Scientist: The target is mRNA interferase: MKKGDVYEVFLDPTLGSEQSGRRPAVIISGDLANTNLNTVIVVPFTTKLKKYHNNLILNPNKKNGLSKKSEAMPIHIRSLAKERLKVKIGTLTVSEMNKIIDGLEKIIKY

The starting antibody Fv, numbered sequentially along each of its heavy (HC) and light (LC) chains, is: VH: QVQLVQSGAEVKKPGASVKVSCKAFGYTFTKYYMHWVRQAPGQGLEWVGWIIPKDGDTRYAQKFQGRVTMTRDTSISTAYMELSRLRSDDTAVYYCARDPIGFELALLSWGQGTMVTVSS VL: DIQMTQSPSSVSASVGDRVTIACQASQYVDDYLNWYQQRPGKAPQLLIYAADDLASGVPSRFSGSGSGTDFTLTINSLQPEDFATYYCQQDYSERFTFGGGTKLEIK

Here is the predicted structure of the unmutated complex.
């Protein structure tokens, strides 16, 4: 499990407006943490495009493994037990990862 | 073309075990879930569980927890389902089915089914 | 586990009729709802995935609708080959579940 890897995850159990269900998510945590911890930090995707300002929207391709046009949802960032990450379906580019991280920073910065 | 070929019919006595095989053709066996679904004569479909062939991770329906074991041999692209402590109500056709992964892409490819009969 | 309830358990209809089959989940499943057709003596075949997306090669007379907990399969203008058993199934959770089935019979 490496930063930039896209996995199918099962997000349940969840509560309220938390993003839920079976969906792709990208690992954004650094590989030192990914190697040494039992958890990873992910940003999930949705095909129900909200087109929020600064969210990355990706078309499917062979590298990312997505099957539909998808929006990365940094607002739904989540720490997951590694057992929730089922099958690696692809990877994102460094540029795409930087866009997701930049979007996350804009959400959490003062 | 994706094809799933299952082992032949089995007749077992109560208390025995059965192991059904499912050989996969036409795709990368380790990239997708393999599911098992059963159907008793005249009854509906019942999900038994899945295996991820790459690492052997499994999930079972709660009713089968403790009696079912799903395994695979990646060198011959074959999944296995073993059901122990058989009862007469385990009499069913057992199907393997491939989950092609991605957003909500259901059980697309099915094996031909394996009849397992449990009788005293 | 998420229980899937289908209704009716059977329906009699004639060629050319419009038929509607309902499926209800015991919990929220978003649009993670699939429909299968099973002809006698055959393995099930996928008809609809993601509540309303037709599988490859499925005729346009089949349609799905719904989200959350309530879902519908509609068959417009029944053909002789449509007389089969239909199952809904959720893949929202790690433990999949099927509905009890709806047998569609010729009147």
């Amino acid at each position: 499990m490496k930063k930039g890897d896209v996995y199918e995850v099962f997000l349940d159990p969840t509560l309220g407006s938390e993003q839920s269900g079976r969906r792709p998510a990208v690992i954004i945590s650094g590989d030192l943490a990914n190697t040494n911890l039992n958890t990873v930090i992910v940003v999930p995707f949705t095909t129900k495009l909200k087109k929020y300002h600064n969210n990355l929207i990706l078309n499917p391709n062979k590298k990312n493994g997505l099957s539909k046009k998808s929006e990365a949802m940094p607002i739904h960032i989540r720490s997951l037990a590694k057992e929730r990450l089922k099958v690696k379906i692809g990877t994102l580019t460094v540029s795409e990862m930087n866009k997701i991280i930049d979007g996350l920073e804009k959400i959490i910065k003062y | 073309q994706v094809q799933l070929v299952q082992s032949g019919a089995e007749v077992k006595k109560p208390g025995a075990s059965v192991k059904v095989s499912c050989k996969a053709f036409g795709y990368t066996f380790t990239k997708y879930y393999m599911h098992w679904v059963r159907q008793a004569p005249g009854q509906g479909l019942e999900w038994v569980g899945w295996i991820i062939p790459k690492d052997g991770d499994t999930r079972y329906a709660q009713k089968f927890q403790g009696r079912v074991t799903m395994t695979r041999d990646t060198s011959i692209s074959t999944a296995y389902m073993e059901l122990s402590r058989l009862r007469s109500d385990d009499t069913a056709v057992y199907y393997c089915a491939r989950d092609p992964i991605g957003f909500e892409l259901a059980l697309l490819s099915w094996g031909q089914g394996t009849m397992v009969t449990v009788s005293s | 586990d998420i229980q899937m309830t289908q209704s009716p358990s059977s329906v009699s209809a004639s060629v050319g009729d419009r038929v509607t089959i309902a499926c209800q989940a015991s919990q929220y499943v978003d649009d993670y709802l699939n429909w299968y057709q099973q002809r006698p003596g055959k393995a099930p075949q996928l008809l609809i995935y993601a509540a309303d997306d037709l599988a490859s090669g499925v005729p346009s007379r089949f349609s799905g609708s719904g989200s959350g907990t309530d879902f519908t399969l509609t068959i417009n203008s029944l053909q002789p080959e449509d007389f089969a058993t239909y199952y809904c199934q959720q893949d929202y959770s790690e433990r999949f579940t099927f509905g009890g089935g709806t047998k569609l019979e010729i009147k």

Colleague: All structures and effects of sequence changes here come from computational predictions, not measurements.

Scientist: What does HC F103D do?

Colleague: HC Phe103 lies against the target's Arg23, Pro24, Phe45, Thr46 and Thr47, and its backbone hydrogen-bonds to Ser67. The change brings a large predicted loss, with no reliable placement of the antibody. In this template, a small charged side chain probably cannot replace the ring's broad packing.

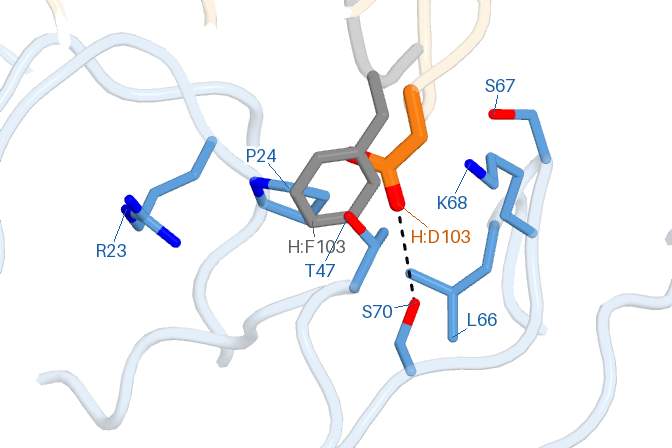
HC F103D is shown near target Arg23, Pro24, Thr47 and Ser67, with the old side chain gray, the new one orange and target residues blue. The close-ups each come from a single predicted structure, whose polar contacts are dashed; the text goes by what most predictions agree on, which may be fewer bonds.

Scientist: And HC Y33Q?

Colleague: HC Tyr33 hydrogen-bonds to target Glu8 and packs against Glu8, Lys86 and Val87. This design is a much poorer predicted binder, and its position on the target is uncertain. Glutamine can form hydrogen bonds, so the missing flat ring is the likelier problem.

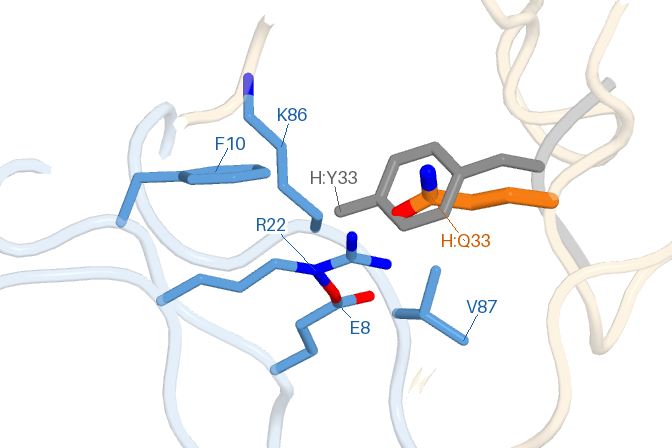
HC Y33Q appears beside target Glu8, Lys86 and Val87.

Scientist: What about HC F103V together with LC Y92W?

Colleague: HC Phe103 covers the patch around target Pro24, while LC Tyr92 rests on target Asp12, Ser20 and Gly21 and hydrogen-bonds to Ser20. The predicted loss is large, and no dependable complex emerges. Valine may cover too little of that patch, though this design cannot separate the two changes.

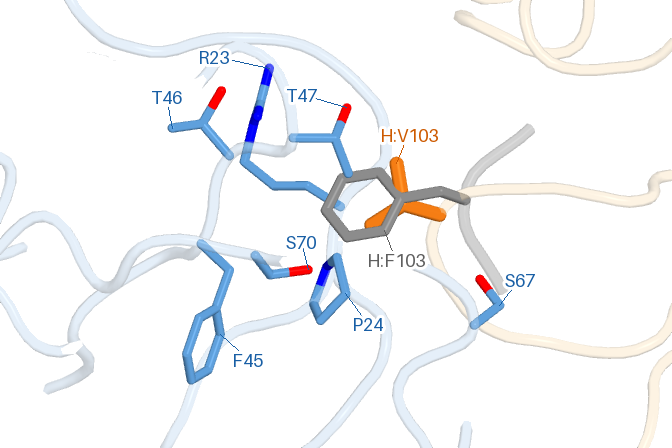
HC F103V is drawn with target Arg23, Pro24, Phe45 and Thr47.

Scientist: How do HC Y33F and LC E94D fare?

Colleague: HC Tyr33 has its hydrogen bond to target Glu8, and LC Glu94 touches target Phe10 and forms a salt bridge with Lys86. Predicted binding is about unchanged, so the template stays. Both polar links disappear, but HC Phe33 packs against target Phe10, Lys86 and Val87, and LC Asp94 still meets Phe10. New contacts elsewhere, including LC Asp31 against target Lys48, may compensate.

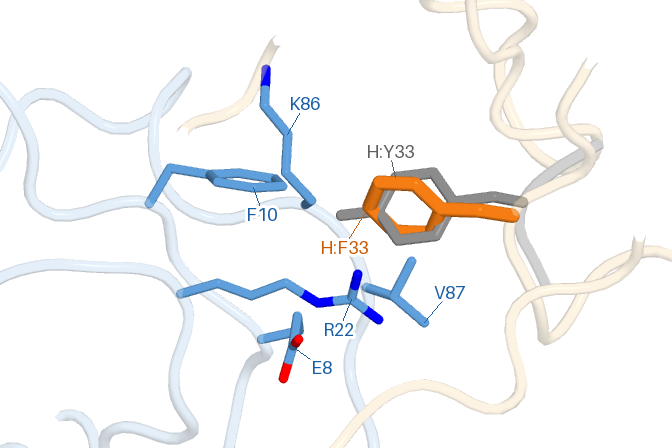
HC Y33F sits among target Glu8, Phe10, Lys86 and Val87.

Scientist: What happens with HC I101V?

Colleague: HC Ile101, in the third heavy-chain binding loop, contacts Glu8 and Val87 on the target's strands. The result is a predicted gain, and this becomes the template. HC Val101 keeps both contacts, reaches target Ile89 and makes a backbone hydrogen bond to Ser67, while HC Leu105 now meets target Arg22. The smaller side chain may let the loop settle closer.

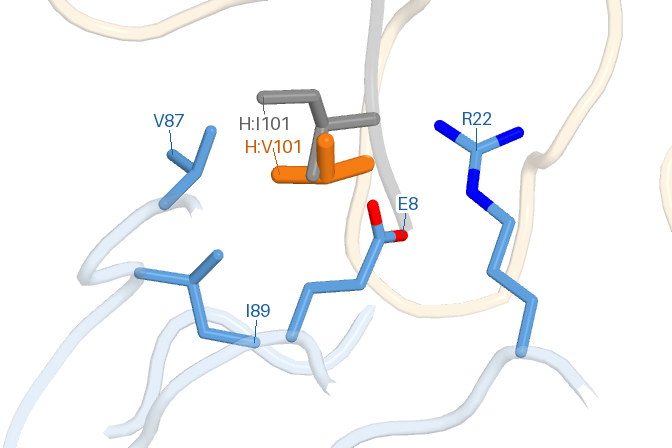
HC I101V is shown with target Glu8, Val87 and Ile89.

Scientist: And HC E104P, in the same loop?

Colleague: HC Glu104 leans on target Ser67. Proline makes this a far poorer predicted binder, without a trustworthy pose. Its constrained backbone may not suit the loop as it sits in this template.

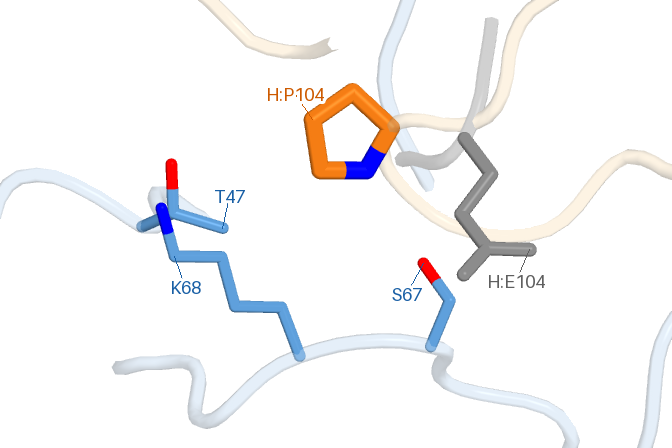
HC E104P appears near target Thr47, Ser67 and Lys68.

Scientist: Suppose a design combines HC D55N, P100K and A106G with LC S93Q.

Colleague: None of those HC residues has a steady target contact, and LC Ser93 only grazes target Phe10. Together the changes give a better predicted binder, and all are carried forward. LC Gln93 packs against and hydrogen-bonds to target Asp12, and the backbone of HC Lys100 bonds to target Arg22. HC Asn55 and HC Gly106 make no lasting contact, and HC Asp57 loses its salt bridge to target Lys86. The new hydrogen bonds plausibly help, but no single change can take the credit.

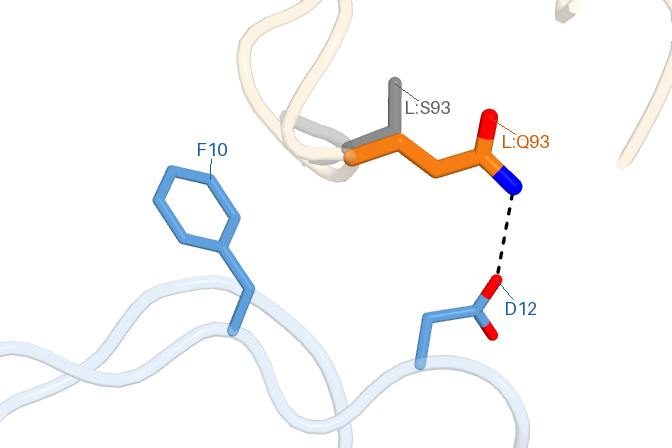
LC S93Q is drawn beside target Phe10 and Asp12.

Scientist: What do HC F103D and E104P do as a pair on this template?

Colleague: HC Phe103 still covers the patch around target Pro24, and HC Glu104 now hydrogen-bonds to target Ser67. The pair yields a predicted gain and enters the template, despite each change's large loss alone earlier. HC Asp103 gives up the patch and rests against target Ser67, HC Pro104 packs against target Arg22, and LC Tyr92 adds hydrogen bonds to the target backbone at Ser20 and Arg22. The loop seems to find another fit, which could depend on the pairing, the intervening changes or both.

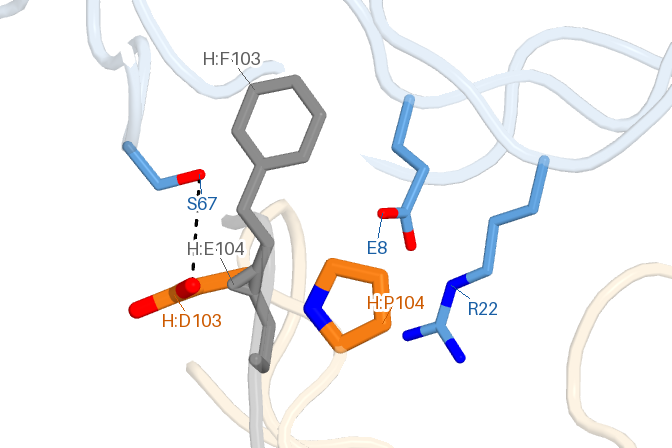
HC F103D and E104P are shown with target Glu8, Arg22 and Ser67, the old binder overlaid on the new pose.

Scientist: What if HC V101I and LC Q93S restore those starting residues?

Colleague: HC Val101 touches target Val87, and LC Gln93 touches target Asp12. A large predicted loss follows. HC Ile101 still meets Val87, but LC Ser93 hardly reaches the target, and LC Tyr92 loses its new hydrogen bonds. Extra bulk at the first position or shorter reach at the second could be responsible.

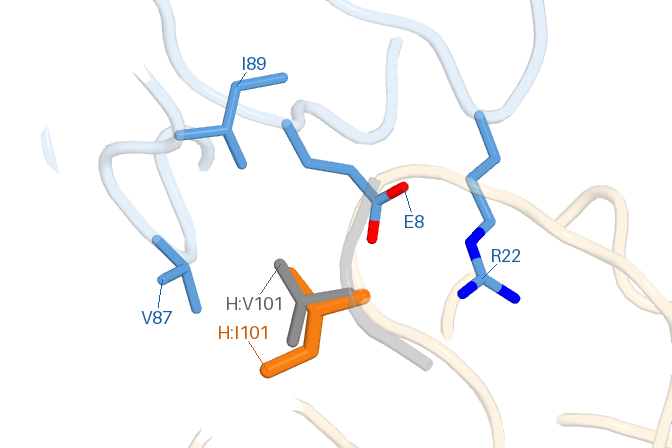
HC V101I lies near target Glu8, Val87 and Ile89.

Scientist: How about HC I52L, G102V and P104Y with LC Q93K?

Colleague: HC Ile52 contacts target Lys86 and Val87, and the HC Gly102 backbone bonds to target Glu8 and Ser67. HC Pro104 and LC Gln93 meet target Arg22 and Asp12, respectively. This is a much poorer predicted binder. The pose shifts: HC Val102 trades the hydrogen bonds for packing, HC Tyr104 only brushes the target, and HC Leu52 loses target Lys86. LC Lys93 gains a salt bridge to target Asp12, but LC Glu94 loses its own to Lys86. Larger loop residues may displace the antibody, though the blame cannot be divided.

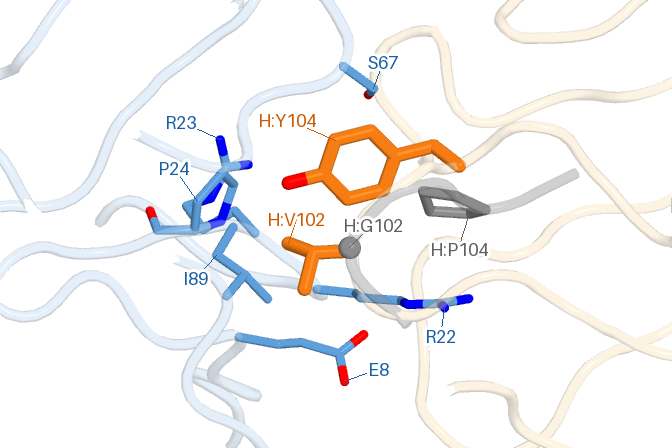
HC G102V and P104Y appear with target Glu8, Arg22, Pro24 and Ser67.

Scientist: What comes of LC E94F?

Colleague: LC Glu94 lies against target Phe10 and Lys86, pairing with the lysine's charge. The change causes a large predicted loss. LC Phe94 keeps only Phe10, LC Asp91 loses its salt bridge to target Arg22, and HC Arg59 comes near the similarly charged target Lys86. Aspartate is tolerated earlier without the Lys86 bridge, so the ring's bulk or lack of negative charge may matter more than that one link.

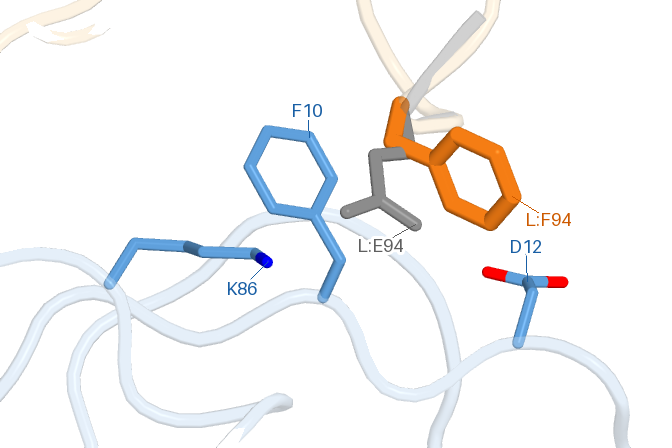
LC E94F is drawn with target Phe10, Asp12 and Lys86.

Scientist: And HC P104L?

Colleague: HC Pro104 sits against target Arg22. With leucine, the design is a far poorer predicted binder. HC Leu104 finds no stable contact, and LC Tyr92 loses its bond to the backbone of target Ser20. Proline probably holds this version of the loop in a shape that a flexible hydrophobic residue cannot maintain.

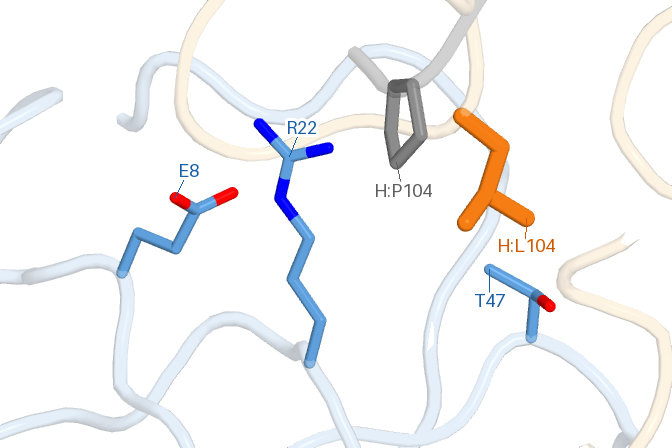
HC P104L is shown near target Glu8, Arg22 and Thr47.

Scientist: What about HC D99S with LC Y32F?

Colleague: Both original residues hold target Arg22: HC Asp99 through a salt bridge, and LC Tyr32 through packing and a hydrogen bond to its backbone. The predicted loss is large, leaving the pose unresolved. Removing both the charge and the hydroxyl likely loosens the hold on that arginine, although their separate effects are unknown.

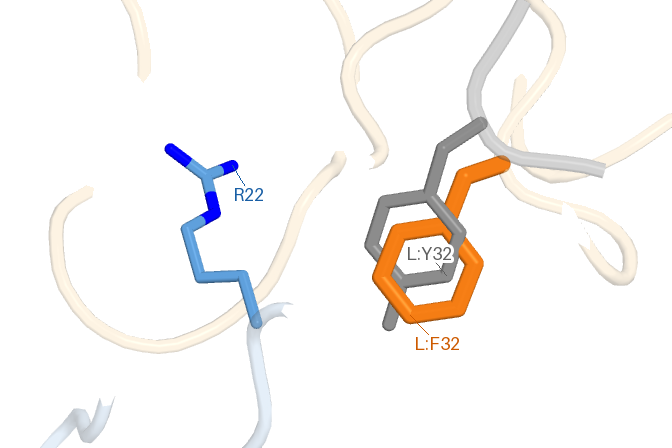
LC Y32F appears beside target Arg22.

Scientist: How does LC Y92W do alone?

Colleague: LC Tyr92 lies along target Ser20 and Gly21, hydrogen-bonds to Ser20 and makes a backbone-to-backbone bond with Arg22. The prediction is essentially level, and the template keeps tyrosine. LC Trp92 retains the packing and the Arg22 bond, suggesting that a large ring can manage without the Ser20 hydrogen bonds.

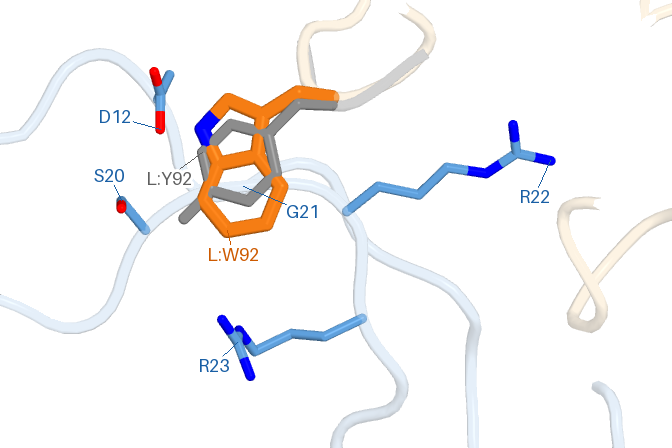
LC Y92W is drawn against target Ser20, Gly21 and Arg22.

Scientist: And LC Y92N?

Colleague: It replaces the same tyrosine along target Ser20 and Gly21, and gives a predicted loss. LC Asn92 hydrogen-bonds to target Asp12 but gives up the former contacts. A small polar side chain apparently covers this target loop less well than a ring.

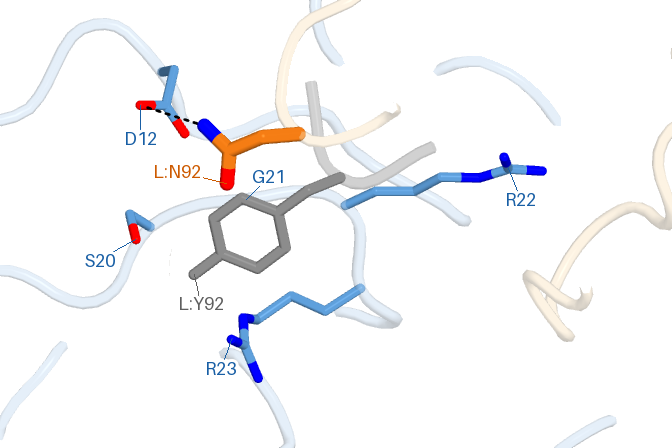
LC Y92N is shown with target Asp12, Ser20 and Gly21.

Scientist: What do HC D103I and LC Y92F do together?

Colleague: HC Asp103 touches target Ser67, and LC Tyr92 engages target Ser20 through Arg22. The design is a poorer predicted binder. HC Ile103 still meets Ser67, and LC Phe92 keeps its packing and Arg22 bond, but the Ser20 hydrogen bonds vanish and HC Pro104 leaves target Arg22. Since tryptophan manages without those bonds, a disturbed HC loop is plausible, but neither change is isolated.

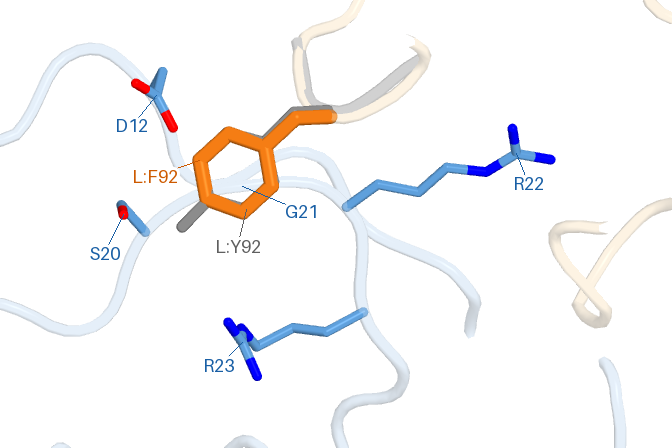
LC Y92F appears near target Ser20, Gly21 and Arg22.

Scientist: Which design is best overall?

Colleague: The template carrying HC D55N, P100K, I101V, F103D, E104P and A106G with LC S93Q. It is a far better predicted binder than the start, with a confidently modelled interface. Its sequence is: VH: QVQLVQSGAEVKKPGASVKVSCKAFGYTFTKYYMHWVRQAPGQGLEWVGWIIPKNGDTRYAQKFQGRVTMTRDTSISTAYMELSRLRSDDTAVYYCARDKVGDPLGLLSWGQGTMVTVSS VL: DIQMTQSPSSVSASVGDRVTIACQASQYVDDYLNWYQQRPGKAPQLLIYAADDLASGVPSRFSGSGSGTDFTLTINSLQPEDFATYYCQQDYQERFTFGGGTKLEIK

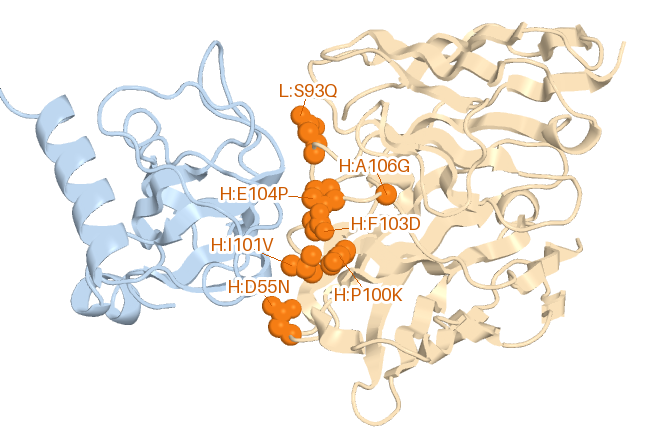
The whole final complex shows the target in pale blue, the binder in pale orange and side chains that differ from the start as orange spheres.

Scientist: So what does this target want from a binder?

Colleague: The predictions favor surrounding target Arg22 with negative charge from HC Asp99 and LC Asp91, packing from LC Tyr32 and HC Pro104, and a backbone bond from HC Lys100. They favor an aromatic ring at HC position 33 near target Glu8, tyrosine or tryptophan at LC position 92 along target Ser20 and Gly21, and an acidic residue at LC position 94 near target Lys86. HC Trp50 and HC Ile52 also pack against that lysine, while LC Gln93 reaches target Asp12 and LC Asp30 pairs with target Lys48.

In the HC loop, the preferred run is compact: Val101, Gly102, Asp103 and Pro104, with the last two favored only together in the later template. The predictions argue against enlarging that run, removing the rings at HC 33 or LC 92, putting a bulky hydrophobic residue at LC 94, or stripping target Arg22 of its polar partners.